The target is hexulose-6-phosphate isomerase from an unclassified Symploca: MSIWQMLEDEDHRTLQAIFEDPARSDIPWSKVKDLLESLGGLVKVHKDDTCVALGGEIAIFSRPRSRKRVRHHNLVNLRLLLRRSNCKDVD

The starting design is a 64-residue minibinder: MSEKEELIDAALKRFKALKAAGKLGKEAQKFMIPLLAQEDDASDEQFKELYNIFKRIANEEANQ

Structure prediction before any mutation:
């Protein structure tokens, strides 16, 4: 069973939104956190950093805790994390 | 701040510095996972041990 098949509809929408072209500026961090946890990731907030461990990969997203939407530079790094962790295939 | 939080803070600062310098390797990244995962379960001494392992690996990779 692939990780994609285990995701709720909202998480599928979030994953699709992350990879849209042109890059979106309206993706909420709350939805990204939900997606990452559904994929089996560890999400830890430390001060102004959101730290994610997913599939043996680590990404650190510099965001003030009040910032609700994913900024472009973090979106680029989020895409890299998801690609490196092979989020589409659990194997 | 607790000793575990201090060690996490130090590890994150080193991780970010090495990444910015282009010297962060894959093994150092993998050792961040135990630090992030073990906040509630590990003793302060176990956390320090994990941090020291991360630091050693990061230094070795940065010097390659």
């Amino acid at each position: 069973m692939s990780i994609w098949q285990m995701l709720e509809d909202e998480d599928h929408r979030t994953l699709q939104a992350i990879f849209e072209d042109p890059a979106r500026s309206d993706i909420p961090w709350s939805k990204v956190k939900d997606l990452l946890e559904s994929l089996g990731g560890l999400v830890k907030v430390h001060k102004d950093d959101t730290c994610v461990a997913l599939g043996g990969e680590i990404a650190i997203f510099s965001r003030p805790r009040s910032r609700k939407r994913v900024r472009h530079h973090n979106l680029v790094n989020l895409r890299l994390l998801l690609r490196r962790s092979n989020c589409k295939d659990v194997d | 701040m607790s000793e575990k939080e201090e060690l996490i803070d130090a590890a994150l600062k080193r991780f970010k510095a090495l990444k910015a310098a282009g010297k962060l390797g894959k093994e150092a990244q993998k050792f961040m996972i135990p630090l992030l995962a073990q906040e509630d379960d590990a003793s302060d001494e176990q956390f320090k041990e994990l941090y020291n392992i991360f630091k050693r690996i990061a230094n070795e990779e940065a010097n390659q």

The site lies mainly on the target's β-strands, where nonpolar C51, A53, I58 and I60 are accompanied by K44, H46, K47 and D49. The binder meets this surface with helices 1 and 2. All structures and outcomes described here are model predictions, not experimental measurements. Each step changes binder residues in the running best, initially the starting design, and is compared with it.

## Step 1: E39→S

E39, in helix 2, only grazes target K44. Replacing it with serine is predicted to be neutral, and the change is not kept. S39 forms a hydrogen bond to target K44, so one polar interaction may stand in for another.

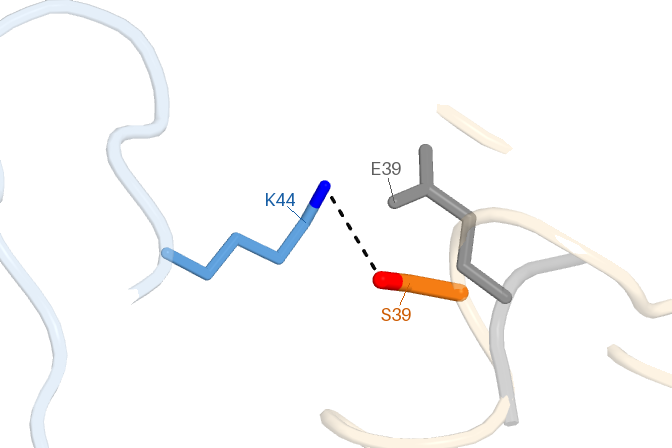
E39→S beside target K44, with the old side chain gray, the new one orange and target residues blue. Dashes in these pictures mark polar contacts in a single prediction; the text follows the consensus of the predictions, so the two can differ.

## Step 2: D9→Y/F15→Q

In helix 1, D9 makes a hydrogen bond to target H46 and a salt bridge to target K47, while F15 rests against target I58 and I60. The pair is predicted to destabilize the complex greatly and is dropped. The variant cannot be placed reliably. Lost charge pairing, lost hydrophobic cover or both could be responsible.

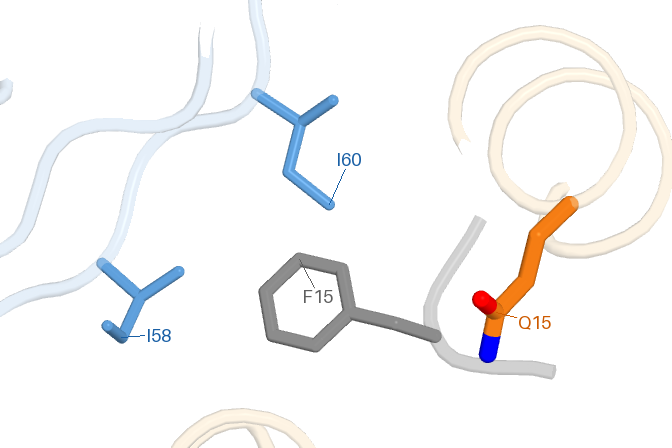
F15→Q laid onto the earlier design's pose, with target I58 and I60.

## Step 3: E39→M

Methionine replaces E39, the helix 2 residue in marginal contact with target K44. Predicted binding is much weaker, so E39 stays. No dependable binding geometry emerges. Since serine is tolerated, this position may prefer a polar group beside the target lysine.

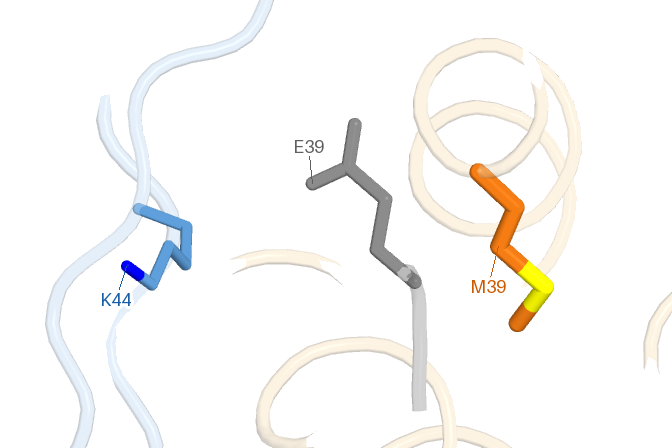
E39→M with target K44.

## Step 4: L12→K/F15→P

On helix 1, L12 lies against target H46, C51 and I60, and F15 covers target I58 and I60. The combination is computed to be highly unfavorable and is discarded. Its placement is uncertain. Lysine would bring charge into a largely nonpolar contact, and proline could disrupt the helix, but their effects are not separated.

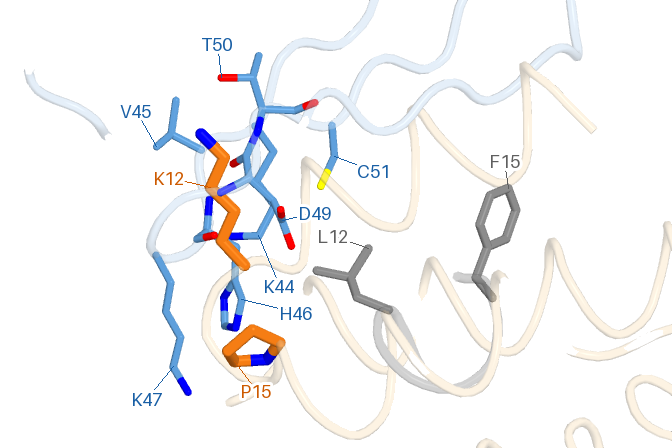
L12→K/F15→P laid onto the earlier design's pose, with target residues including H46, D49 and C51.

## Step 5: E5→K/L36→Y

E5 in helix 1 brushes target H46, and L36 in helix 2 sits against target K44 and C51. Together, the changes are predicted to diminish binding sharply, and neither is retained. The binder has no well-defined position. Tyrosine may be too bulky for the leucine's space, and the charge reversal may also contribute.

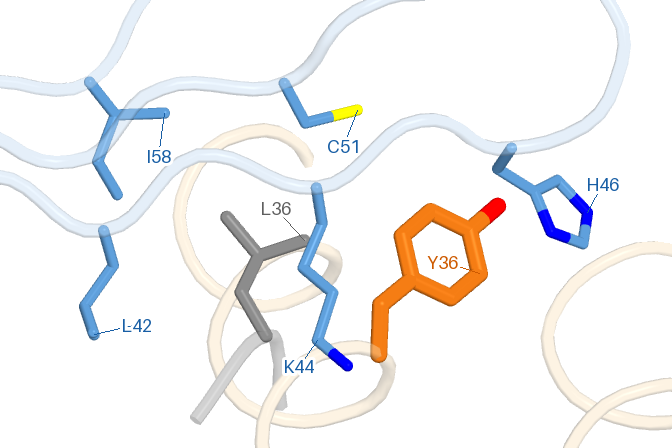
L36→Y with target L42, K44, H46, C51 and I58.

## Step 6: I8→F

I8, in helix 1, contacts target H46. Phenylalanine here is predicted to stabilize the complex substantially, and this variant becomes the running best. F8 reaches target C51 as well as H46, and binder L12 gains contact with target D49. The larger, flat ring probably fills space that isoleucine leaves open.

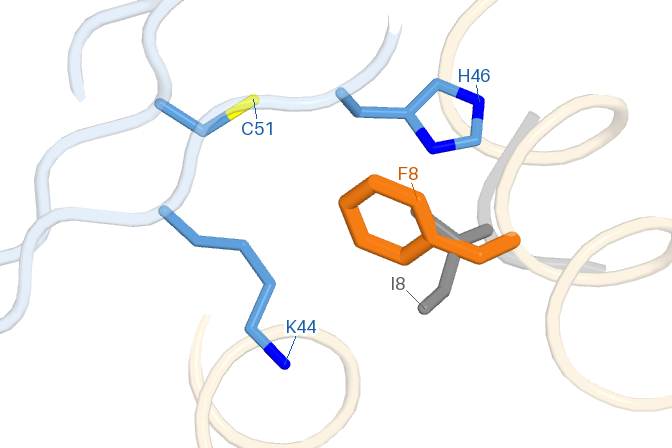
I8→F with target K44, H46 and C51.

## Step 7: R14→E

R14, in helix 1, has no persistent contact with the target. Reversing its charge leaves predicted binding about the same, and R14 stays. E14 also lacks a steady target partner. Elsewhere, binder Q29 gains a hydrogen bond to the backbone of target I58, while binder L12 loses contact with target H46, shifts that may offset each other.

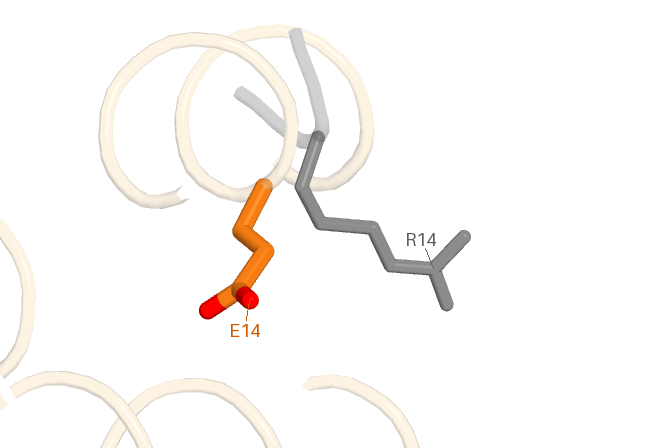
R14→E, with no target residue close enough to draw.

## Step 8: K16→G

K16, in helix 1, forms a salt bridge with target D49. Glycine is predicted to be strongly deleterious and is not adopted. The resulting arrangement is unreliable. Glycine cannot supply the charge pair and also favors helices poorly, so either effect could matter.

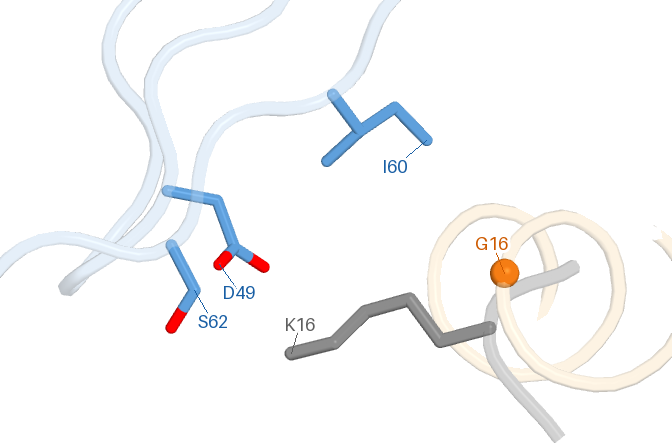
K16→G with target D49, I60 and S62.

## Step 9: E5→K

E5, which lightly touches target H46 from helix 1, now changes alone. Predicted binding is weaker, and the running best stands. K5 makes the same glancing contact, so the contacts do not explain the result. Added positive charge may be unwelcome on approach to target K44 and K47.

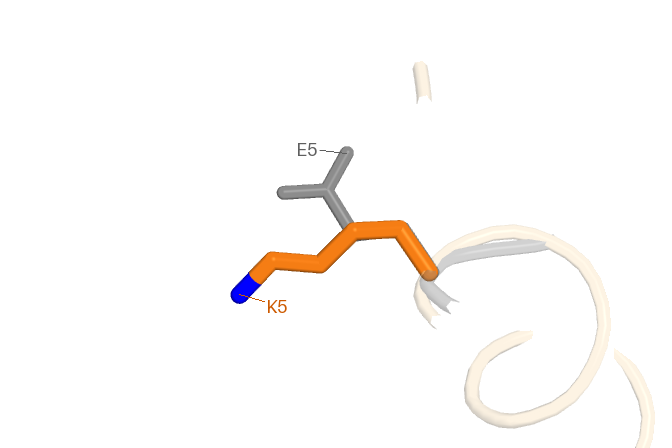
E5→K, with no target residue near enough to show.

## Step 10: L12→E

L12 in helix 1 now nestles among target H46, D49, C51 and I60. Glutamate is computed to be very unfavorable, and leucine remains. The variant has no trustworthy placement. Burying a carboxylate is likely costly, especially beside the negative charge of target D49.

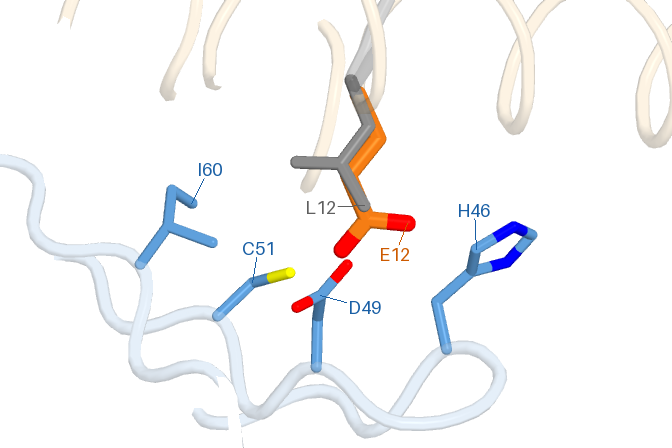
L12→E laid onto the earlier design's pose, with target H46, D49, C51 and I60.

## Step 11: I33→D/A37→R

In helix 2, I33 lies against target A53, G56 and I58, while A37 just reaches target L42. The pair is predicted to diminish binding greatly and is set aside. R37 rests on target L42, but D33 only skims target A53 and I58. Binder L12 also loses contact with target D49, as does binder L36 with target K44. Lost hydrophobic packing is a plausible cause, though neither change is tested alone.

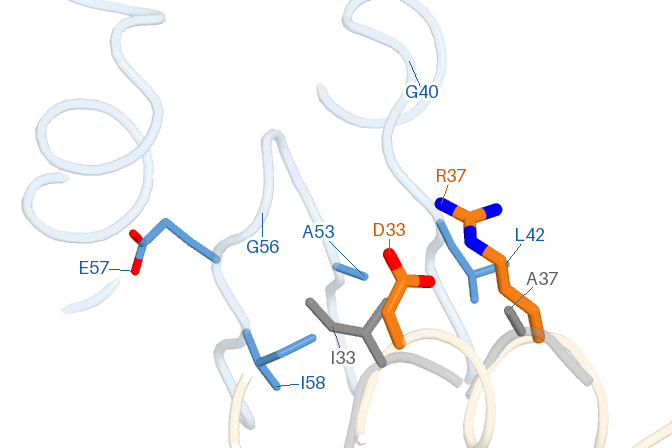
I33→D/A37→R with target residues including L42, A53, G56 and I58.

## Step 12: D9→E/M32→L

D9 in helix 1 hydrogen-bonds to target H46 and pairs with target K47, while M32 in helix 2 contacts target I58. These changes are predicted to destabilize the complex severely and are not kept. The binding geometry is unresolved. Both preserve chemical class, which suggests that length or shape matters at one or both positions.

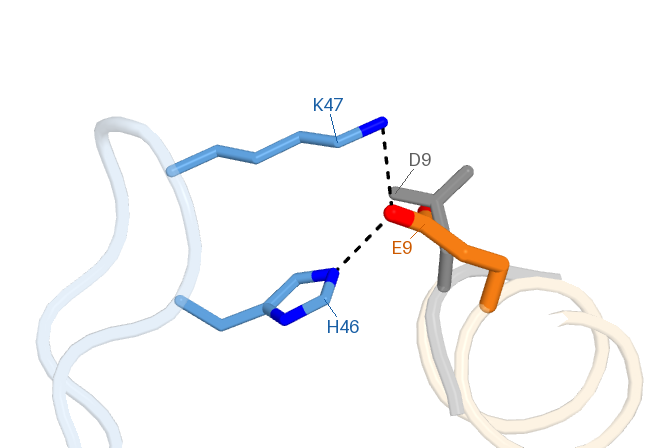
D9→E with target H46 and K47.

## Step 13: L36→E/E39→D

On helix 2, L36 meets target K44 and C51, and E39 forms a salt bridge with target K44 in the running best. Predicted binding is far weaker with both changed, so the originals stay. No reliable arrangement is found. Glutamate may spoil the leucine's nonpolar contact, and the shorter aspartate may reach the lysine less easily.

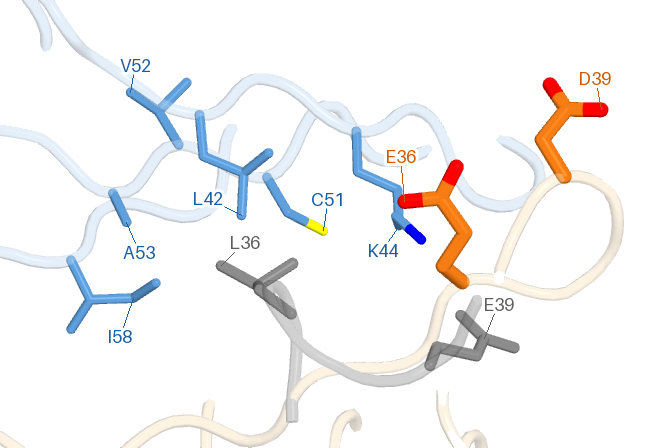
L36→E/E39→D laid onto the earlier design's pose, with target residues including K44, C51 and A53.

## Step 14: A20→K/K55→M

Neither A20 in helix 1 nor K55 in helix 3 consistently touches the target. The pair is predicted to boost binding, and both join F8 in the running best. The new residues also lack steady target contacts, leaving the gain unexplained. An effect on the binder's fold or charge distribution is possible, and neither change can be credited alone.

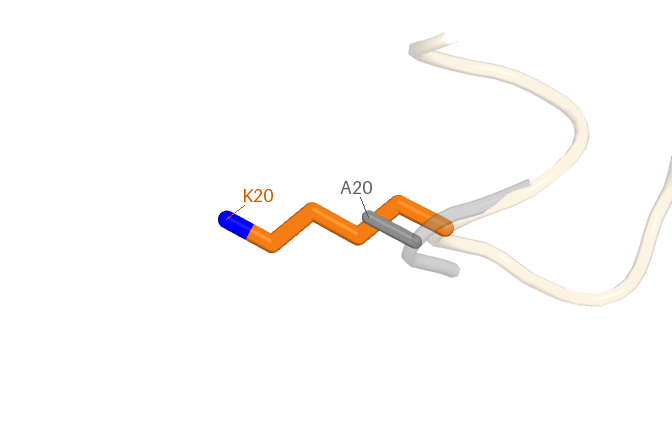
A20→K, with no target residue close enough to draw.

## Step 15: M32→P

M32 leans on target I58 from helix 2. Proline is predicted to be highly deleterious and is discarded. The variant cannot be positioned with confidence. Proline lacks the backbone NH used in helical hydrogen bonding, so it probably distorts the helix as well as removing the methionine contact.

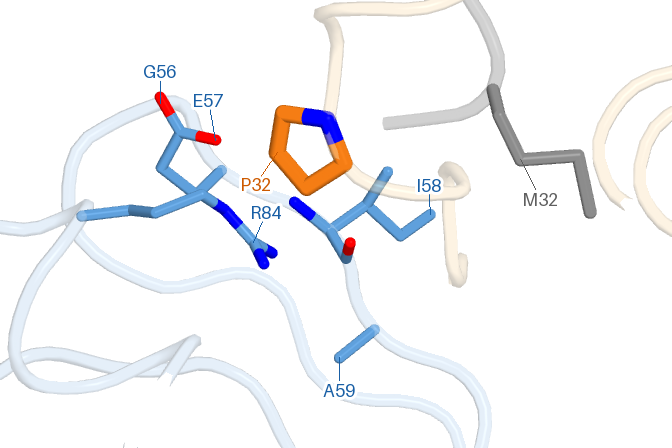
M32→P laid onto the earlier design's pose, with target residues including G56, E57 and I58.

## Step 16: F8→I

F8, which now contacts target K44, H46 and C51 from helix 1, returns to isoleucine. The reversal is computed to be strongly unfavorable, so F8 stays. I8 keeps only target H46, and binder L12 loses target D49. Binder D9 gives up its hydrogen bond and packing with target H46 and settles against target K47, while binder D40 gains a salt bridge to target K44. The ring appears to support neighboring contacts as well as making its own.

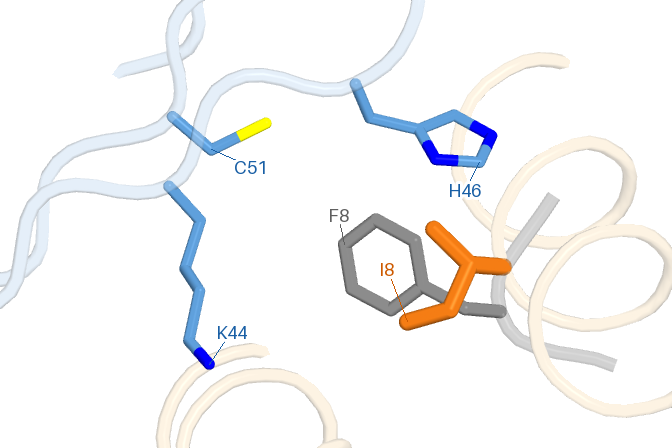
F8→I with target K44, H46 and C51.

## Step 17: K16→H/M32→L

K16 in helix 1 lies along target D49 and forms a salt bridge with it, and M32 in helix 2 touches target I58. Predicted binding is much weaker, and the pair is dropped. H16 hydrogen-bonds to target D49, and L32 still meets target I58. However, binder L12 loses target D49 and I60, and binder F15 loses target I58. The missing salt bridge may matter, but so may M32→L, which is shared with step 12.

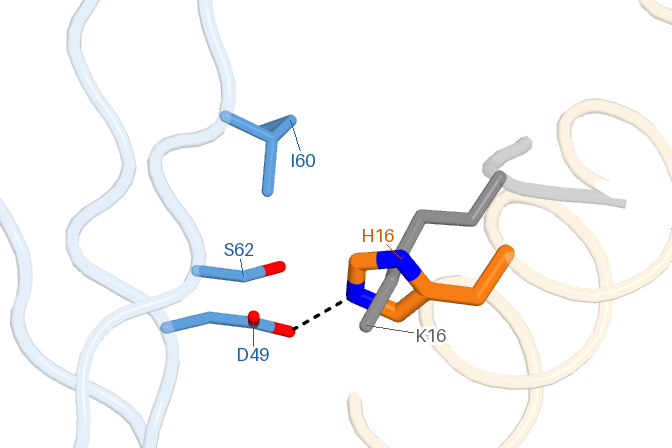
K16→H with target D49, I60 and S62.

## Step 18: P34→M

P34 sits in helix 2 without a lasting target contact. Methionine is predicted to be beneficial and enters the running best. M34 makes no steady target contact either, but its neighbor I33 gains one with target E57. Removing proline may let the helix sit more regularly against the target.

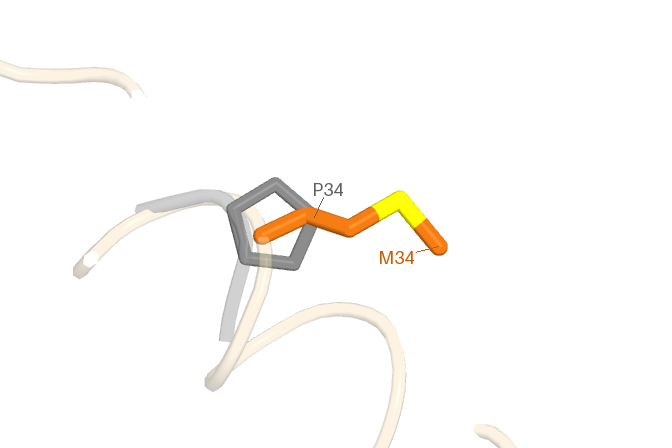
P34→M, with no target residue near enough to show.

## The final design and the target's preferences

The overall best design carries I8→F/A20→K/P34→M/K55→M: MSEKEELFDAALKRFKALKKAGKLGKEAQKFMIMLLAQEDDASDEQFKELYNIFMRIANEEANQ

Its predicted binding is much stronger than that of the starting design, and its interface is modelled with confidence.

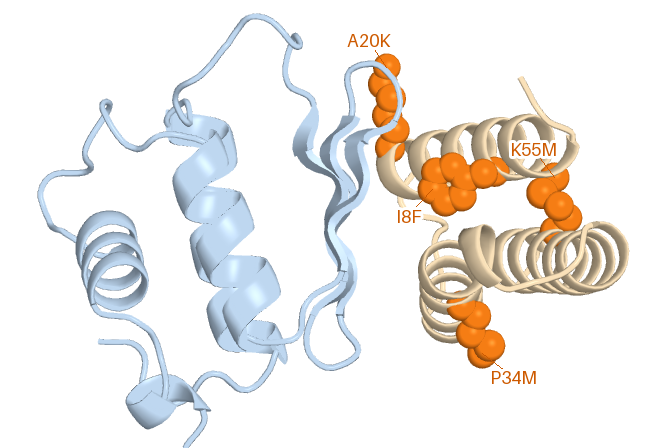
The whole final complex, with the target pale blue, the binder pale orange and side chains that differ from the start as orange spheres.

The predictions favor a hydrophobic center built from binder F8, L12 and F15 on helix 1 and M32, I33 and L36 on helix 2, covering target C51, A53, I58 and I60. The clearest preference is for phenylalanine over isoleucine at binder position 8, against target K44, H46 and C51, which holds in both directions. Support for F15, I33 and L36 is less direct because they change only in pairs.

Around that center, the predictions favor complementary polar groups: binder D9 for target H46 and K47, binder K16 for target D49, and glutamate or serine at binder position 39 for target K44. Outside the direct contacts, they favor methionine over proline at binder position 34, and K20 together with M55.

They disfavor charge in the hydrophobic center, proline or glycine at the helical contact positions tested, methionine at binder position 39 and lysine at position 5. Even the conservative pair D9→E/M32→L is predicted to be costly, so side-chain shape probably matters alongside chemistry.